Client: The target, a LytTr DNA-binding domain-containing protein from Bacillaceae, ends in a phenylalanine, and my nanobody is modelled against that ring.

Target: MPVPYEEVMFLEAHNRKTWVQSERGTGTHKFTLSEVEFHLPEEMFLRCHRSYIINVNYIVEIQPDSHSTFLLVMKDGTKIPVSQTYASQFRRILSF

Starting nanobody: EVQLVESGGGLVQTGDSLRLSCAASGSSFGFLVAAWFRQAPGKQRELVARVLSEYVTDYADFAKVRFTISRDTAKQTVYLQMSSLRPEDTAVYYCAVLKRFGPYWGQGTQVTVSS

Predicted structure:
Amino acid sequence: MPVPYEEVMFLEAHNRKTWVQSERGTGTHKFTLSEVEFHLPEEMFLRCHRSYIINVNYIVEIQPDSHSTFLLVMKDGTKIPVSQTYASQFRRILSF
Amino acid sequence: EVQLVESGGGLVQTGDSLRLSCAASGSSFGFLVAAWFRQAPGKQRELVARVLSEYVTDYADFAKVRFTISRDTAKQTVYLQMSSLRPEDTAVYYCAVLKRFGPYWGQGTQVTVSS
């Protein structure tokens, strides 16, 4: 089911599928997060974890988690981790 | 390639308000973070405010009460609403945006606040 990028809150890799969480509900995508990432608008979506790509417009709060990592609270209340591998990119964005 | 154009600067009196605008153009309009910076003569450029989303904003201490940053996603425009302006706010104000691969800066707009 095609969903406009503006309505996608985040994507999750789970059970060998790519799940798409949007304002309209949950869908699936055939391609992996790595494959999908390069087709998503780079100014809207960021990879934050091996298992997550998030839409920055749906972040409502950024919480420190532990040593140099973050927890993102999404508009639907979902908490998504920023893993250490991706934390430096997020820190660059947040300290801009 | 992104081009930023600031507008709304000018000469105003102490206590006045101004709204600065920053319009971005290019083949891939959009940004992860937008910010306003300012630079007064003889001083280093300093952050005024930044916005990630309508929920996540950050302000320099001098700006927290008097200035408001916002963005209009539909118009792809960033605003800085400045109120209760003082002579100390006299500076060139720069719009900046961060995309994945680097920051982009505007040319600046002069704001001059007289006594």
């Amino acid at each position: 089911m095609p969903v406009p990028y503006e309505e996608v809150m985040f994507l999750e890799a789970h059970n060998r599928k790519t799940w798409v969480q949007s304002e309209r509900g949950t869908g699936t995508h055939k391609f992996t997060l790595s494959e999908v990432e390069f087709h998503l608008p780079e100014e809207m979506f960021l990879r934050c974890h091996r298992s997550y790509i998030i839409n920055v417009n749906y972040i409502v709060e950024i919480q420190p988690d532990s040593h140099s990592t973050f927890l993102l609270v999404m508009k639907d209340g979902t908490k998504i981790p920023v893993s250490q591998t991706y934390a430096s990119q997020f820190r660059r964005i947040l300290s801009f | 390639e992104v081009q930023l154009v600031e507008s709304g600067g000018g000469l105003v009196q102490t206590g006045d308000s101004l709204r600065l605008s920053c319009a971005a153009s290019g083949s891939s309009f959009g940004f992860l973070v937008a910010a306003w910076f300012r630079q007064a003569p003889g001083k280093q450029r300093e952050l005024v405010a930044r916005v990630l989303s309508e929920y996540v904003t950050d302000y320099a201490d001098f700006a927290k009460v008097r200035f408001t940053i916002s963005r209009d996603t539909a118009k792809q425009t960033v605003y800085l609403q400045m109120s209760s302006l003082r002579p100390e706010d006299t500076a060139v104000y720069y719009c900046a945006v961060l995309k994945r691969f680097g920051p982009y800066w505007g040319q600046g707009t002069q704001v001059t606040v007289s006594s």

Numbering runs sequentially along each chain, without an antibody scheme. What else is at the site?

Consultant: Beside that terminal Phe96, the target offers helical Arg92, Ile93 and Leu94, a stretch from Val56 to Ile62, and an acidic loop carrying Glu42 and Glu43. Every structure and binding effect here is computed, not measured. Each variant is compared with the baseline, the best design so far.

Client: If a variant with F31A and R100Q were built, would it beat the starting nanobody?

Consultant: Probably not; they are predicted to be about even, so the baseline stays. Binder position 31 in CDR1 only grazes target Glu43, with or without its ring. Position 100 in CDR3 hydrogen-bonds to target Arg92 through its own backbone, which glutamine does equally well.

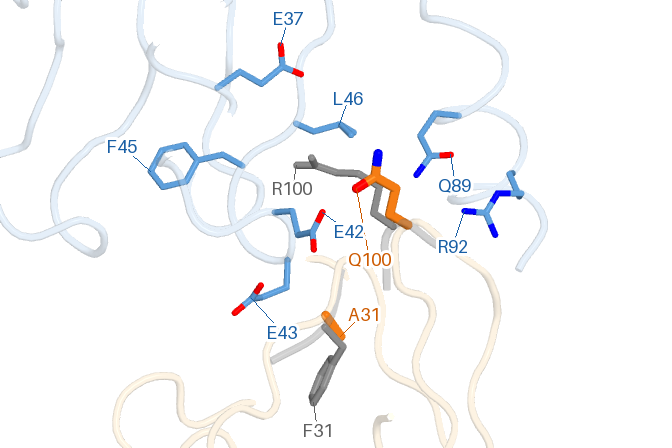
F31A and R100Q near target Glu43 and Arg92, with old side chains gray, new ones orange and target residues blue. Only one of the repeated predictions is pictured each time, with dashes for its possible hydrogen bonds; the text goes by what most predictions agree on, which may be fewer bonds.

Client: Would you keep L32E or drop it?

Consultant: Drop it; predicted binding suffers. Binder Leu32 in CDR1 rests against target Glu43, Leu46 and Ile93, while the glutamate variant has no reliable placement. A negative charge probably sits poorly between greasy side chains and another acid.

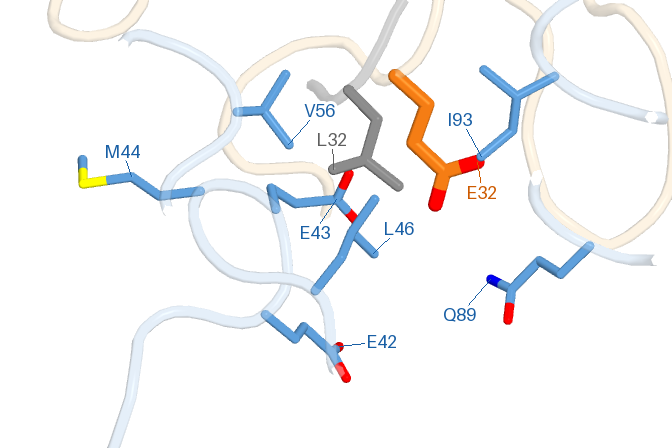
L32E with target Glu43, Leu46 and Ile93.

Client: What happens to affinity with L52E?

Consultant: Predicted affinity falls sharply, and the binding position becomes uncertain. Binder Leu52 in CDR2 only brushes target Val56, Ile59, Ile62, Ile93 and Leu94, but all are hydrophobic. Glutamate would likely give up its water there without finding a partner.

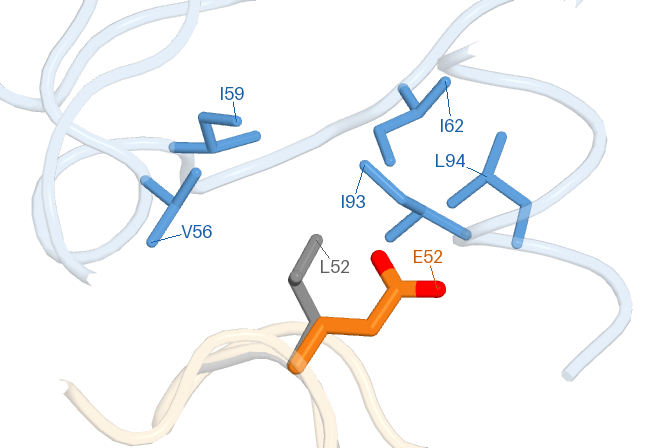
L52E laid onto the earlier pose, near target Val56, Ile59, Ile62, Ile93 and Leu94.

Client: Should I expect A96F to leave binding intact, or change it?

Consultant: Expect a change for the worse. The binder's position 96, in CDR3, meets the target's Phe96 either way. With the larger ring, though, binder Arg50 and Leu98 lose their contacts with that target residue. Crowding is a plausible cause, and new contacts with target Glu42 and Met44 apparently don't compensate.

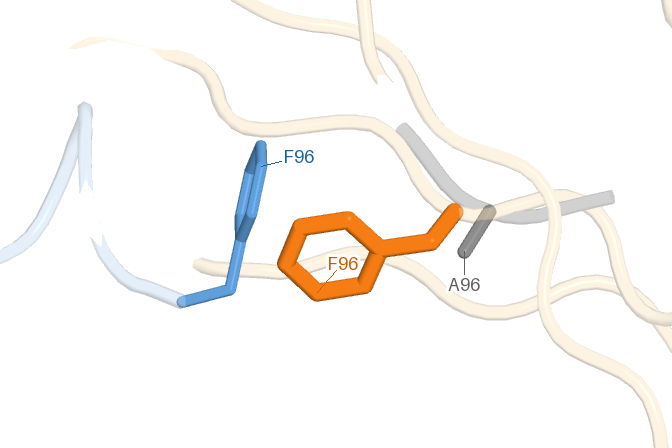
A96F in the binder beside target Phe96.

Client: Can you tell me whether Y55W improves affinity?

Consultant: Yes, predicted affinity improves, and this becomes the baseline. Binder Tyr55 in CDR2 lies against target Val60. Tryptophan keeps that contact and also reaches target Tyr58 and Lys75. Its broader ring probably helps by covering more surface, including the hydrocarbon part of the lysine.

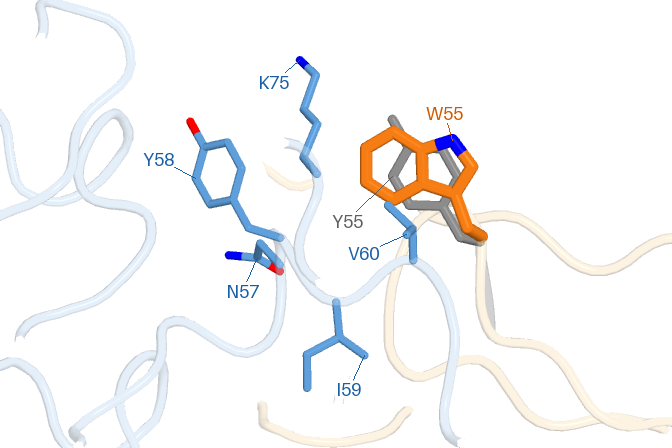
Y55W with target Tyr58, Val60 and Lys75.

Client: Would a variant combining F29G, D58N and K99T beat that baseline?

Consultant: Probably not; it is predicted to fall far short. The binder shifts. Its CDR1 residue 29 trades packing on target Pro41 for a backbone bond to Glu42, its CDR2 residue 58 newly meets target Phe96, and its CDR3 residue 99 leaves target Glu43. Binder Ser53 also loses its hydrogen bond to target Ile59. No single mutation can be blamed.

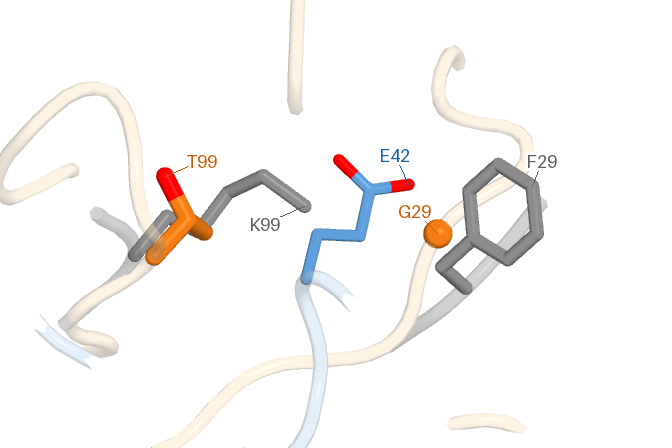
F29G and K99T near target Glu42, with the old binder laid onto the new pose.

Client: Keep or drop V33A with K99R?

Consultant: Keep the pair as the new baseline; predicted binding improves. In CDR1, binder Ala33 loosens valine's contact with target Ile93 and Phe96. Binder Arg99 retains lysine's packing on target Glu43, adding a salt bridge to it and a backbone bond to target Arg92. Arginine's forked, positive tip suits an acidic loop, though the gain belongs to both mutations together.

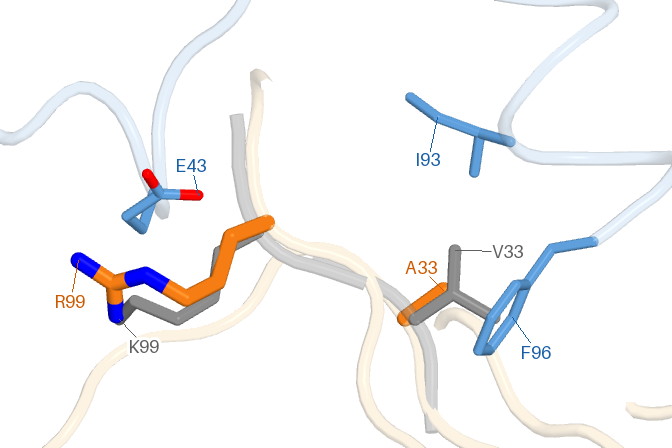
V33A and K99R with target Glu43, Ile93 and Phe96.

Client: What does R99W do to affinity?

Consultant: Predicted affinity drops steeply. Tryptophan makes no lasting contact, so the salt bridge to target Glu43 disappears. Neighbouring binder Arg100 also loses hydrogen bonds to target Glu42, Glu43 and Phe45. This suggests that Arg99 helps hold CDR3 against the acidic loop.

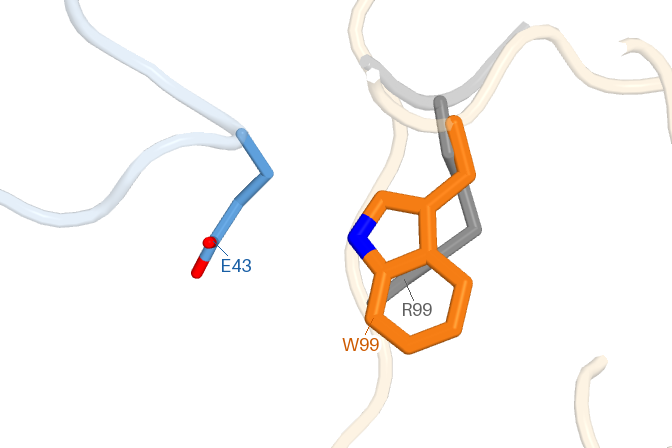
R99W near target Glu43.

Client: Should I expect G30H to change binding?

Consultant: Expect it to stay about the same, so the baseline stands. Binder Gly30 in CDR1 hardly reaches target Glu43, whereas histidine lies against both Glu43 and Met44. The added contact brings no evident benefit, perhaps because it is at the rim of the site.

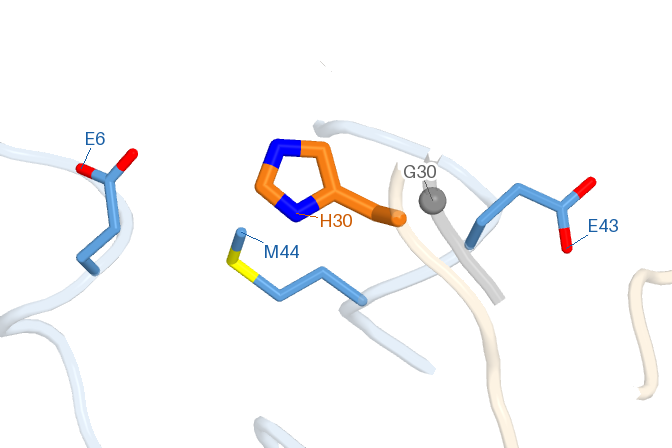
G30H near target Glu6, Glu43 and Met44.

Client: Does F31H improve affinity?

Consultant: No, predicted affinity drops, and the mutation is set aside. Binder Phe31 only skims target Glu43. Histidine meets target Glu6 and makes a backbone bond to Asn57, but in a shifted complex where binder Ala35 and Arg50 lose hold of target Phe96. Alanine was tolerated here alongside R100Q, so the rearrangement seems a likelier cause than losing phenylalanine.

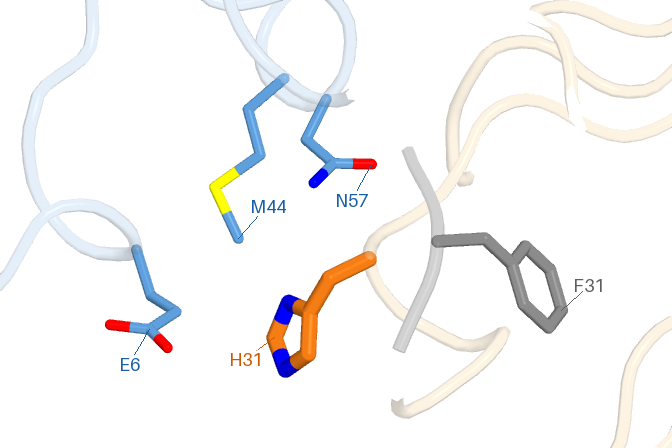
F31H near target Glu6, Met44 and Asn57, with the old binder laid onto the new pose.

Client: If the L98F variant were built, would it outdo the baseline?

Consultant: Probably not; the prediction has it falling short. Binder Leu98 in CDR3 fits against target Arg92, Ile93 and Phe96, and phenylalanine keeps only the last two. Farther away, binder Trp55 loses target Tyr58. The rigid ring may be too bulky beside the helix.

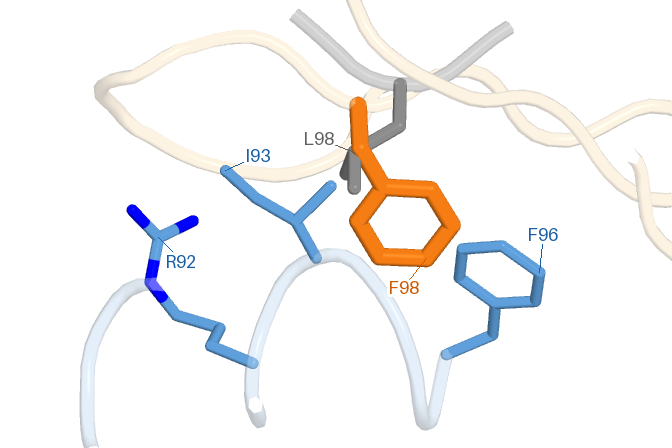
L98F with target Arg92, Ile93 and Phe96.

Client: Would you keep a variant with L98A, R100L and P103K?

Consultant: Keep it as the baseline; predicted binding improves. All three lie in CDR3. Binder Ala98 still touches target Ile93 and Phe96. Leu100 gives up arginine's bonds to the acidic loop, including a salt bridge with target Glu42, but meets target Gln89 and retains the backbone bond to Arg92.

Where proline barely reached target Phe96, binder Lys103 lies against it and hydrogen-bonds to the backbones of target Arg92 and Ser95. A positive group suits the exposed carbonyls at a helix's end, but the three contributions can't be separated.

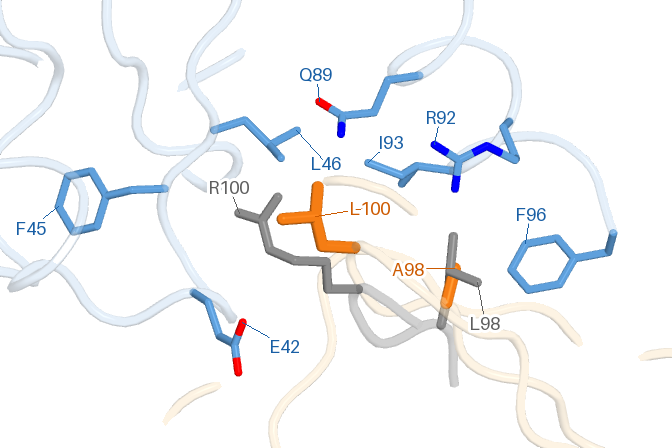
L98A and R100L with target Glu42, Gln89, Arg92, Ile93 and Phe96.

Client: How does affinity respond to S53A?

Consultant: It is predicted to fall a long way. Binder Ser53 in CDR2 touches target Asn57 and hydrogen-bonds to the backbone of Ile59. Alanine lacks the hydroxyl and ends up against target Glu61 and Ile62 as the binder moves, while binder Leu32 loses several partners. That hydroxyl probably fixes the binder's position.

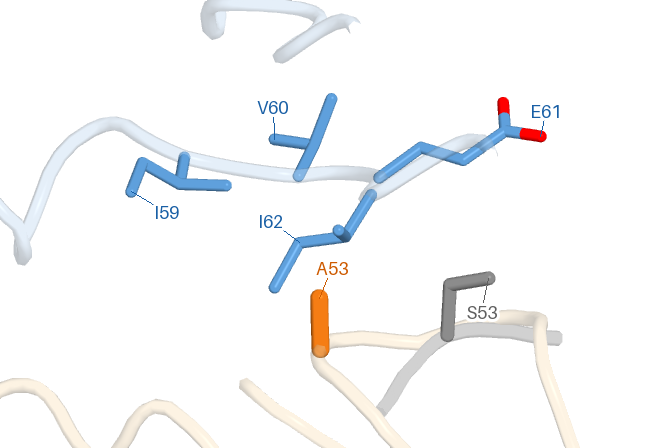
S53A near target Ile59, Glu61 and Ile62, with the old binder laid onto the new pose.

Client: Should I expect A34P with V97T to leave binding intact?

Consultant: Expect it to get much worse, with no dependable model of the complex. Binder Ala34 in CDR1 and Val97 in CDR3 only graze target Phe96, so lost contacts explain little. Proline restricts the backbone and threonine adds polarity; either might disturb the nanobody's own structure.

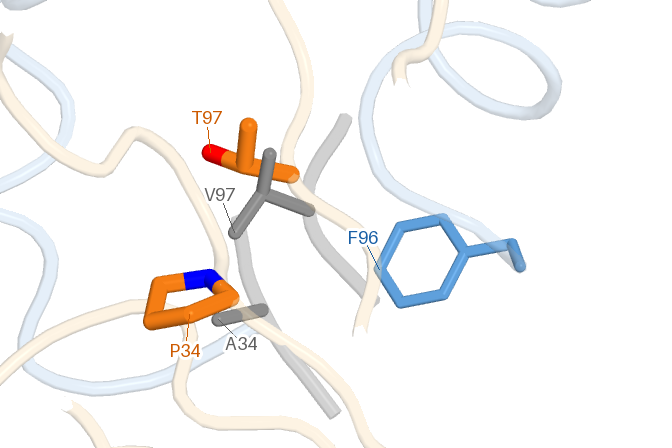
A34P and V97T near target Phe96.

Client: Do A34L and R99Q together improve affinity?

Consultant: No, predicted affinity drops heavily. Binder residue 34 stays marginal to target Phe96. Binder Arg99, which in this baseline forms its salt bridge with target Glu42, becomes a neutral glutamine that just brushes target Ile93. Binder Leu100 also loses its bond to target Arg92. Losing the charge fits the R99W result, though Leu34 may contribute.

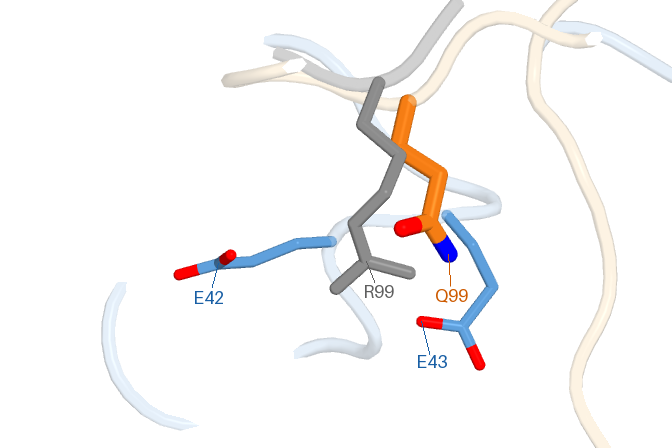
R99Q near target Glu42 and Glu43.

Client: Would an L32T variant beat the baseline?

Consultant: Probably not; they come out about level in the prediction, and leucine stays. Binder Leu32 touches target Glu43, Met44, Leu46, Val56 and Ile93. Threonine keeps the last two and hydrogen-bonds to the Glu43 backbone, perhaps offsetting the lost packing. Given L32E, this spot seems to tolerate a hydroxyl better than a negative charge.

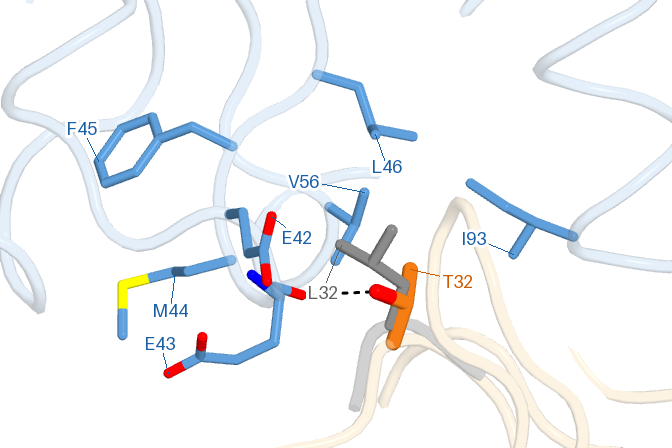
L32T with target Glu43, Met44, Leu46, Val56 and Ile93.

Client: And R50W: keep it or drop it?

Consultant: Keep it; predicted binding improves. Binder Arg50 in CDR2 hydrogen-bonds to the backbone of target Leu94. Tryptophan instead rests against target Leu94 and Phe96. Covering this hydrophobic pair with a broad ring appears to be worth more than the hydrogen bond.

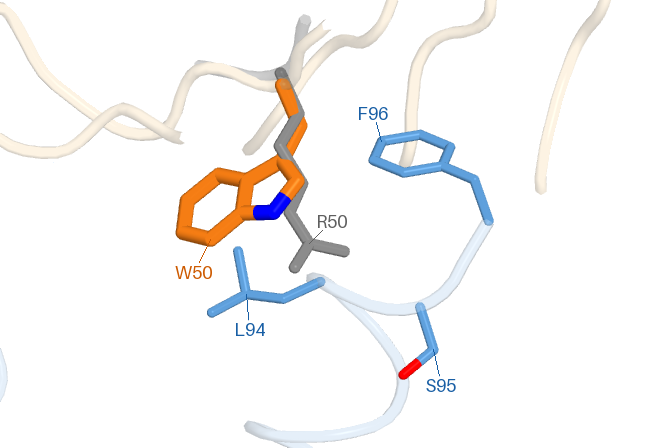
R50W with target Leu94, Ser95 and Phe96.

Client: Which design is best overall?

Consultant: That R50W variant, which also carries V33A, Y55W, L98A, K99R, R100L and P103K. It is predicted to bind far better than the starting nanobody, with a confidently modelled interface.

Final nanobody: EVQLVESGGGLVQTGDSLRLSCAASGSSFGFLAAAWFRQAPGKQRELVAWVLSEWVTDYADFAKVRFTISRDTAKQTVYLQMSSLRPEDTAVYYCAVARLFGKYWGQGTQVTVSS

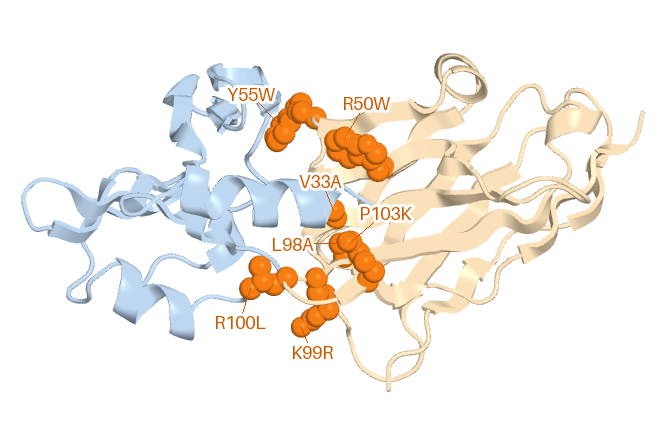
The final complex, target pale blue and binder pale orange, with side chains that differ from the start as orange spheres.

Client: So what does this target want from a binder?

Consultant: The predictions favor enclosing target Phe96, Ile93 and Leu94 with a mix of sizes: tryptophan at binder position 50, small residues at 35, 96 and 98, and framework Phe37 alongside. Along the target's 56–62 stretch, they favor hydrophobic Leu52 and Val56 in the binder, a broad ring at 55, and the Ser53 hydroxyl.

They also favor binder Arg99 facing the acidic loop, and leucine or threonine at 32. Binder Leu100 and Lys103 suit the helix's end, though they are supported only as a group with Ala98.

Avoid glutamate at binder 32 or 52, phenylalanine at 96 or 98, histidine at 31, and losing the hydroxyl at 53 or the charge at 99. Treat 34 cautiously, since both variants that change it fare poorly, each alongside another mutation. Above all, the predictions favor additions that preserve the existing fit, since several variants gain contacts and still lose ground.